Substitutions in a minibinder designed against acyl-coenzyme A thioesterase 13

Target, acyl-coenzyme A thioesterase 13 from Acytosteliaceae: MSKPQNIKEKEEALFKLLDQWKGLTGFDSVMFKYLKMESIDHEKNSIIMSMTVPQELCNVLSTLHGGAMATLVDIVSSIAIISTDPSNMPPSVSVDLSISYAATAPLGETITIESLVYKIGKNLAFSDTTIYNSKKKKITQKHKDKIFANT

Starting design, a 78-residue minibinder: SGPEVVIDAEVLPIEDVDPADSVNGPPRPGDRAYRFKGKPFFANPNTTVFVTLPSGAVYRIRRKPDDPDRLIVRQIRN

Structure prediction before any mutation:
């Protein structure tokens, strides 16, 4: 009876939820189409996801839209928070989203999104989510607070 | 998905891996460097890594908890 069994259960629950989310419609559904999970660290409560920048998330200059970057940060931070306890984590809404934009990424570039959950309270969870370009240079940085909603 | 298989790991010197070439770089404290089907990555006993091949096949990889020279691998997508 071991921590590997707990990890398996967490991952099964997480990917069941992610599969359900891929079937939903709405603004966020475009992100789920292109996002891939790259790694999960169950001790450090971090995930790394990736995306190859598609045309439909670009601005008129064929670079990743600033609004798409904000949506990616929101979604990946939510996934990271849920991944800490996928069977029991309630639905949540963002309370505060602060993003600093340092650069962008062109169409076709692969970006990585790393989210680290550094605190989970009774009513709030906190994560740092950063997007990196293909050369691992930061293109965004943010802090995010979440409120757990009982719905 | 396929069965879990335990394999001998291709272990890499961590300093030889450019984090930009890895699935999940940079390395964190306690990580070791590995390669699976041409893809370098970093892992500790609590890390799960997903390697996607050009074919679209996806492999889920964990380090064997009691043996840093072995990996637990499962193909989860063809």

The site comprised a target strand spanning M37 to D41, the loop after it and a neighbouring helix. The binder's fourth strand ran alongside the target strand, with backbone hydrogen bonds from binder F50, T48 and N46 to target E38, I40 and H42, respectively. Binder F50 lay against target F15, M37 and I40, while T48 hydrogen-bonded to target E11. Salt bridges joined binder R62 to target E11 and binder R28 to target E114.

All structures and effects described here were computed, and none was confirmed by experiment. Each candidate was made from, and compared with, the best design up to that point, termed the parent. Substitutions always refer to the binder.

(1) Given P40D and R74Q, the model expected greatly improved binding. Position 40, in the third strand, had no lasting contact with the target before or after. In the sixth strand, R74 had likewise made none, whereas Q74 grazed target K8. Binder E4 and R60 now also rested against that lysine, and R77 formed a salt bridge with target D19. The contacts of binder R28 with target K44, N44 with target D41, and R62 with target E11 were lost. Removing a positive charge near target K8 may have let the helix settle against the binder, although the two substitutions were not separated. This candidate became the parent.

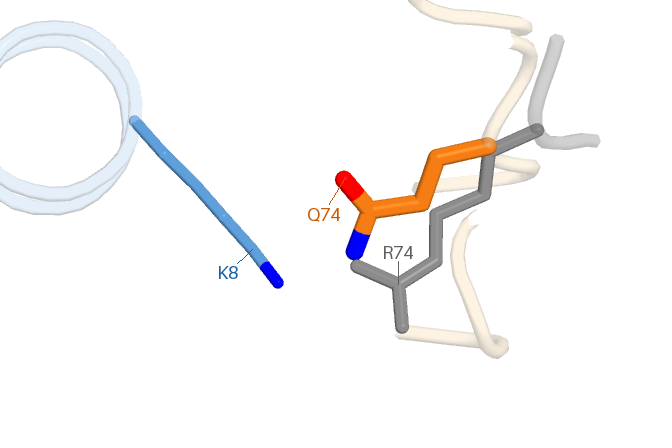
R74Q beside target K8, with the old side chain in gray, the new one in orange and target residues in blue. In every panel, a dashed line is a polar contact in that particular model; the discussion ignores those that don't recur across predictions.

(2) Introducing N78S decreased the predicted affinity. Neither asparagine nor serine at this C-terminal position held a contact with the target, so the interface offered no explanation. The parent was retained.

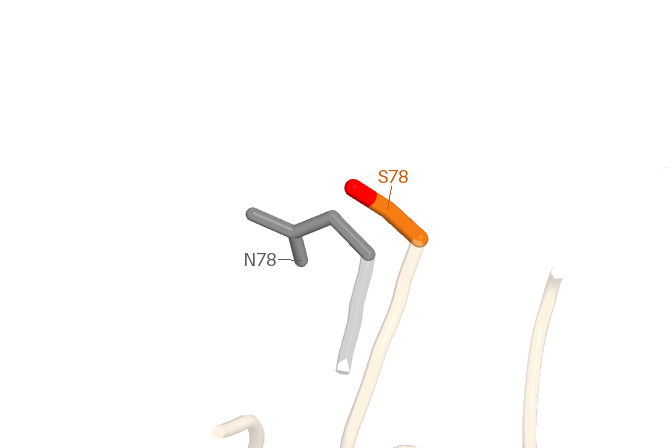
N78S, with no target residue near enough to be drawn.

(3) In silico, T48I, R62M and Q74R together lowered affinity sharply. I48 kept the backbone pairing with target I40 and lay against target I7 and E11, but had no hydroxyl to hydrogen-bond to the glutamate. Position 62, in the fifth strand, moved from target I7 to K8 on becoming methionine. Arginine at 74 lost the light contact with target K8, and the links from binder R60 to target K8 and R77 to target D19 disappeared. Both the missing hydroxyl and the restored positive charge were plausible causes. None of the three was kept.

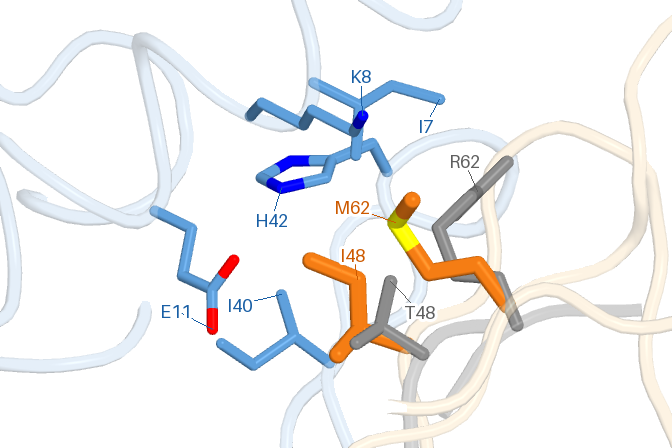
T48I and R62M with target I7, K8, E11, I40 and H42.

(4) E4R with N46Q appeared detrimental to predicted binding. Binder E4, in the N-terminal loop, had rested against target K8, and arginine placed a like charge beside that lysine. Q46 preserved the backbone bond to target H42 and still touched target E43, but no longer hydrogen-bonded to it. Binder R60 also left target K8. Either charge repulsion or a poorer fit of the longer amide could have been responsible, and the parent stood.

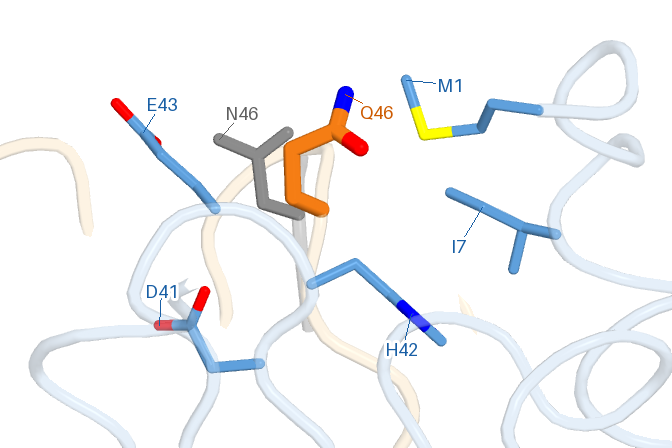
N46Q with target M1, I7, D41, H42 and E43.

(5) Given R28V and T48I, the model expected much weaker binding. Valine at loop position 28 exchanged the salt bridge with target E114 for simple contact with target K44. I48 again touched target I7 and E11 without hydrogen-bonding to the latter, and the bond from binder N46 to target E43 was lost. T48I had now appeared in two strongly disfavoured candidates, suggesting that target E11 preferred a polar partner there, though the substitution was never tested alone. Both changes were discarded.

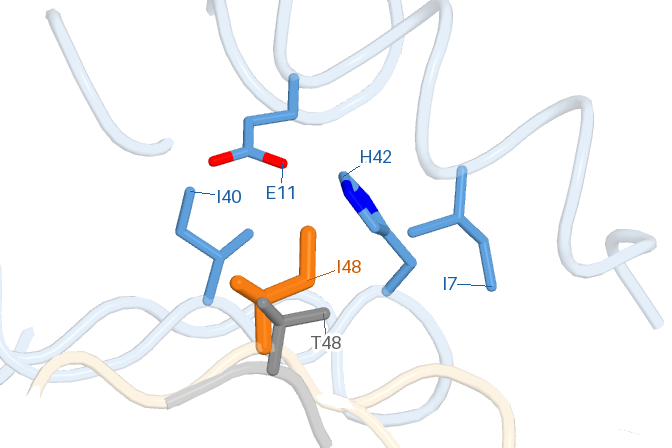
T48I with target I7, E11, I40 and H42.

(6) Introducing N24D, G25S and R60H greatly decreased the predicted affinity, and the binder could no longer be placed reliably on the target. In the parent, loop residues N24 and G25 had touched target S39 and, faintly, K136. R60, in the fifth strand, had lain against target K8 while forming a salt bridge with target E11. Histidine, shorter and mostly uncharged, would be unlikely to maintain that bridge. D24 also added a charge near the acidic target strand, and S25 may have restricted a loop that needed glycine. The individual effects could not be resolved, and the parent was kept.

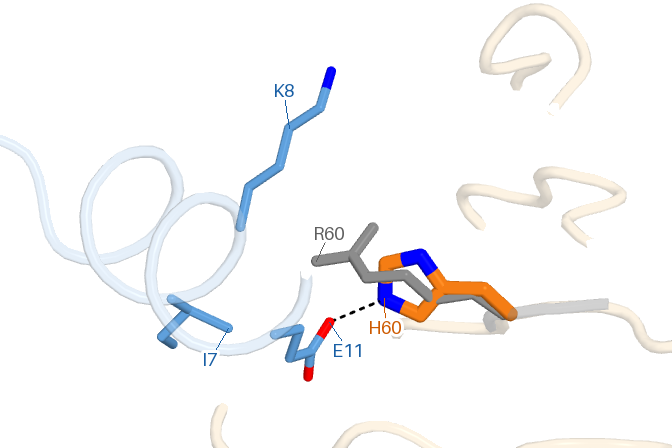
R60H with target I7, K8 and E11.

(7) In silico, P29T, F50R and R77K lowered affinity severely, again leaving no dependable model of the complex. Binder P29 had not been in steady contact with the target. R77 had paired with target D19 while lying near the like charge of target K22, and lysine preserved its charge. The most drastic change was F50R, which replaced the ring covering target F15, M37 and I40 with a charged group. Poor accommodation of that charge on a hydrophobic patch was the likeliest cause, though not an isolated one. The candidate was dropped.

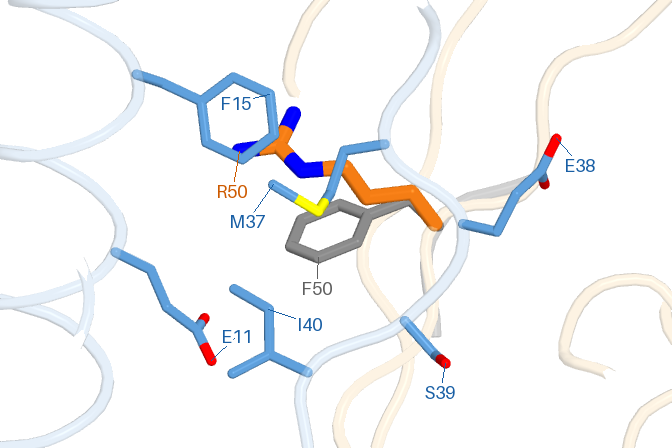
F50R, laid onto the parent's pose, with target E11, F15, M37, E38, S39 and I40.

(8) I61V appeared inconsequential for predicted binding. This fifth-strand residue lay between R60 and R62, but did not itself engage the target as isoleucine or valine. Binder R28 regained contact with target K44, while P19 and N24 lost theirs with target K136 and S39. Small shifts at the rim could evidently occur with little net effect. The parent was unchanged.

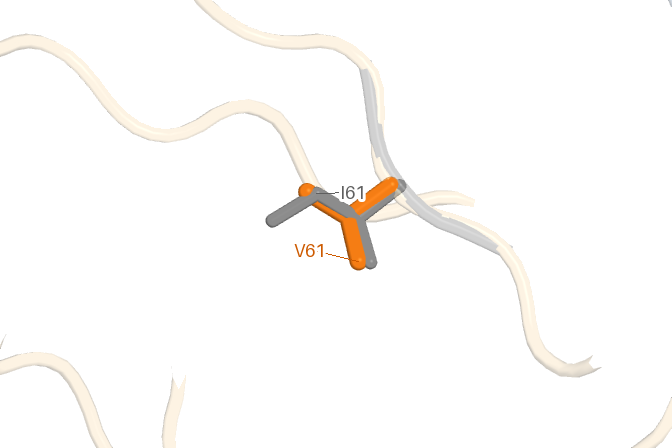
I61V, with no target residue within drawing range.

(9) Given T48N and F50Y, the model expected greatly diminished binding. N48 retained only the backbone pairing with target I40, losing both the hydrogen bond and the packing against target E11. Y50 kept the contacts of phenylalanine, added target S39 and made its own hydrogen bond to target E11. A bond to that glutamate was therefore not sufficient in itself. Threonine's branched shape, which suits a strand, may have mattered, or the tyrosine hydroxyl may have been costly beside the hydrophobic patch. Neither substitution was carried forward.

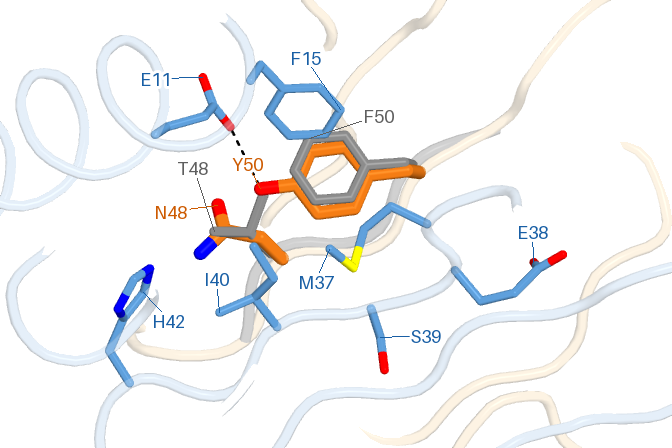
F50Y and T48N with target E11, F15, M37, E38, S39, I40 and H42.

(10) Introducing E4K, S22K and Q74N decreased the predicted affinity substantially. Both K4 and the shorter amide N74 lost touch with target K8. Loop residue S22 had only brushed target K136, and K22 hydrogen-bonded to it through the backbone. However, the bond from binder P19 to target K136 was lost, as was the salt bridge from R28 to target E114. Adding positive charge opposite target lysines may have contributed, as may the shortened reach at 74. The parent was retained.

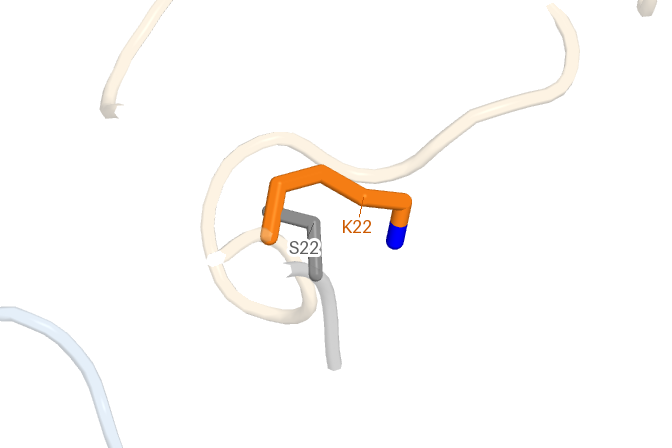
S22K, shown without target residues because none lay close enough.

(11) In silico, Q74K alone lowered affinity sharply. Lysine lost the light contact that glutamine had made with target K8, and binder E4 and R60 also came away from that residue. New contacts, including binder N44 with target D41, did not compensate. Together with candidates 1 and 3, this suggested that a positive charge at 74 was repelled by target K8 and disturbed the surrounding contacts. Q74 was kept.

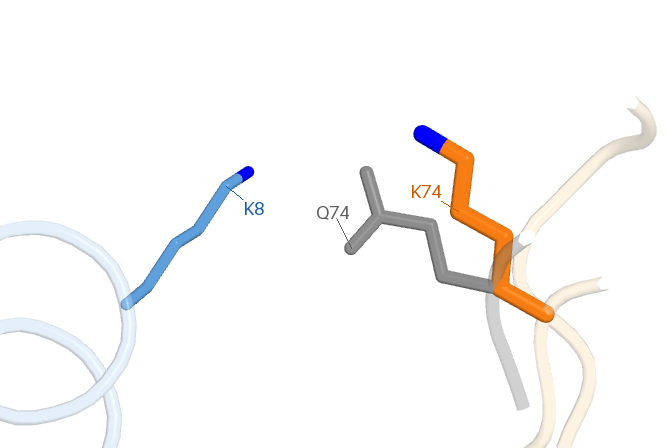
Q74K beside target K8.

(12) V6I, R28H and S55D together appeared beneficial to predicted binding. Positions 6, in the first strand, and 55, in a loop, remained clear of the target. H28 gave up the salt bridge with target E114 and only skimmed it and target K44, so that bridge was dispensable in this setting. Elsewhere, binder N24 and N44 gained hydrogen bonds to target S39 and D41, and F50 reached target E11, while E4 left target K8. The gain may have come from better seating along the target strand, but could not be assigned to one substitution. This candidate became the parent.

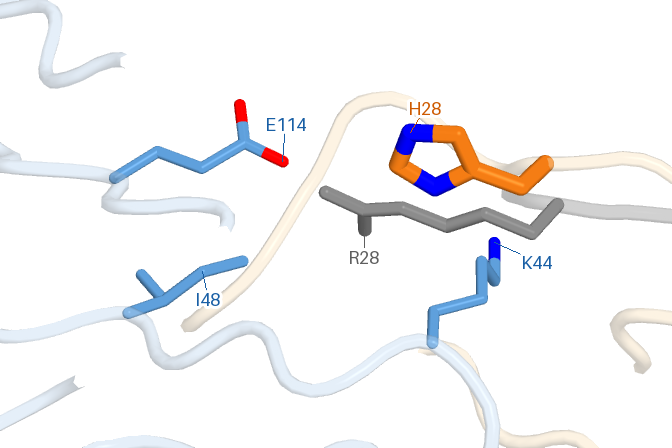
R28H with target K44, I48 and E114.

(13) Given P19E, F50V and I76W, the model expected far weaker binding. E19 lost the backbone hydrogen bond that the loop proline had made to target K136. V50 still paired with target E38 and touched target M37, but no longer reached target E11, F15 or I40. In the sixth strand, W76 lay against target F15, which isoleucine had only grazed. The added ring apparently could not make up for the shrunken side chain at 50 and the lost loop bond. The candidate was not adopted.

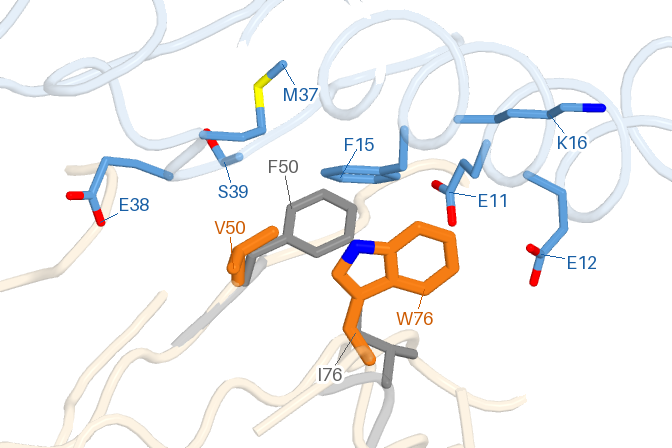
F50V and I76W with target E11, E12, F15, K16, M37, E38 and S39.

(14) Introducing N46R decreased the predicted affinity. Arginine kept the backbone bond to target H42, replaced the hydrogen bond to target E43 with a salt bridge, and extended to target K3 and I7. It also brought its charge near target K10, and binder N24 lost its hydrogen bond to target S39. The wider reach thus gave no advantage. Considered with N46Q, the result suggested that a short side chain fitted this loop better, with repulsion a possible further cost for arginine. N46 was retained.

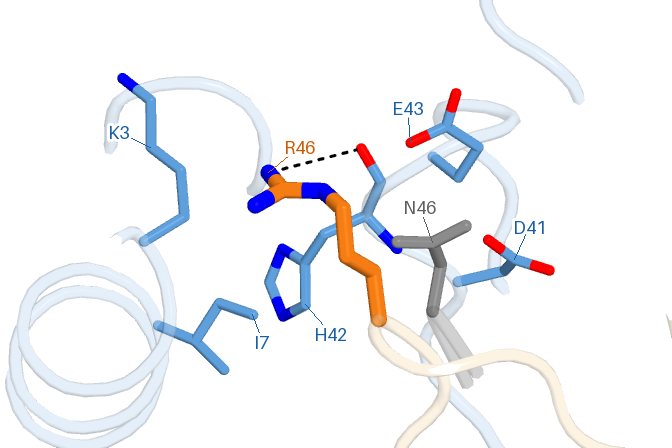
N46R with target K3, I7, D41, H42 and E43.

(15) In silico, S22A raised affinity. The backbone hydrogen bond to target K136 in the parent survived, as it needed no serine hydroxyl. Binder P19 now also lay against that lysine and P26 against target Y132, although R60 lost packing against target E11 and R77 lost its salt bridge with target D19. The small nonpolar side chain may have allowed the loop to sit closer to the target. This candidate became the parent.

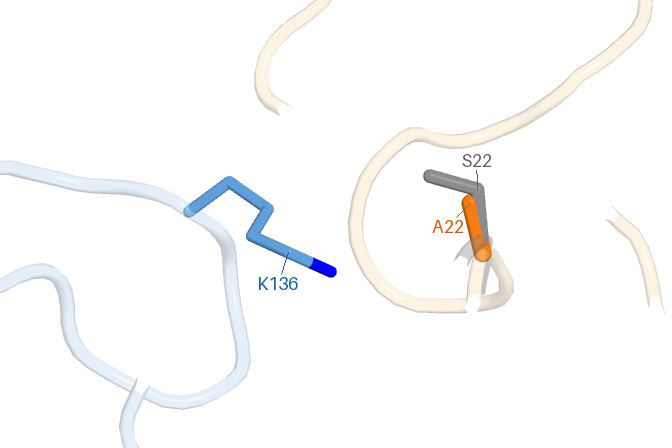
S22A beside target K136.

(16) F50K appeared highly detrimental to predicted binding, and no reliable complex was obtained. Phenylalanine had contacted target E11, F15, M37, E38 and I40. A flexible, charged lysine presumably could not cover the hydrophobic part of this surface, despite the glutamates nearby. As a single substitution, it isolated the importance of position 50 that candidates 7 and 13 had suggested. The parent was kept.

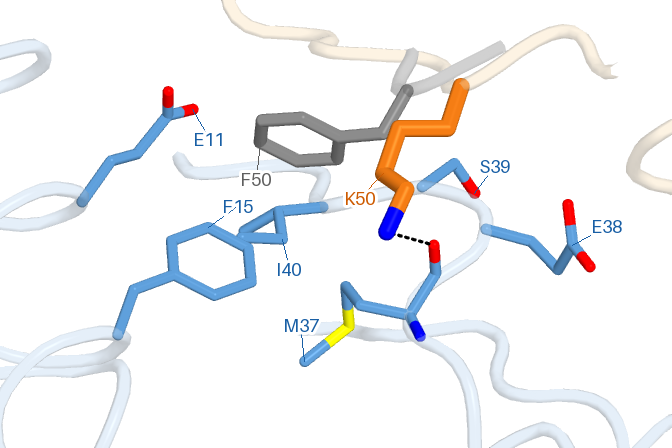
F50K with target E11, F15, M37, E38, S39 and I40.

The best design was candidate 15, which carried V6I, S22A, R28H, P40D, S55D and R74Q. It was predicted to bind far better than the starting design, and its interface was modelled with confidence.

Final design: SGPEVIIDAEVLPIEDVDPADAVNGPPHPGDRAYRFKGKDFFANPNTTVFVTLPDGAVYRIRRKPDDPDRLIVQQIRN

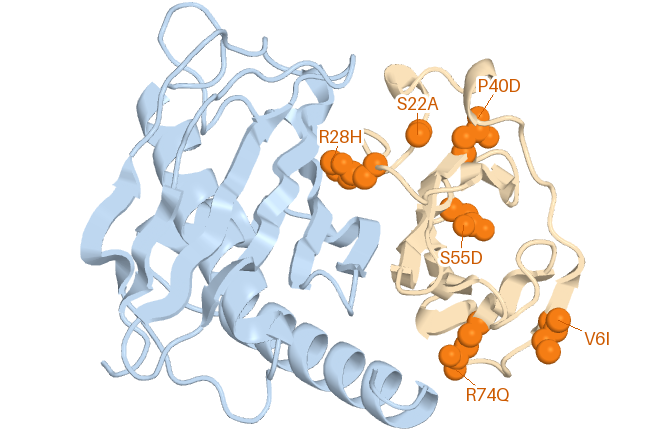
The whole final complex, with the target in pale blue, the binder in pale orange and the side chains that differ from the start as orange spheres.

Overall, the predictions favoured a binder that paired its backbone with target E38, I40 and H42 and placed phenylalanine at 50 over target F15, M37 and I40. Beside this core, they favoured threonine at 48 and arginine at 60 for target E11, and a short asparagine at 46 next to target E43. Target K8 was best met by neutral glutamine at 74 and glutamate at 4, which formed a hydrogen bond and a salt bridge with it in the final model. At the rim, the preferred loop held target K136 through backbone bonds, with small alanine at 22, while binder N24 and H28 hydrogen-bonded to target S39 and E114.

The clearest features to avoid, each supported by a single substitution, were lysine at 50 or 74 and arginine at 46. Combined substitutions also argued against a smaller side chain at 50, a positive charge at 4 and replacement of T48 or R60. Additional contacts did not in themselves improve predicted binding.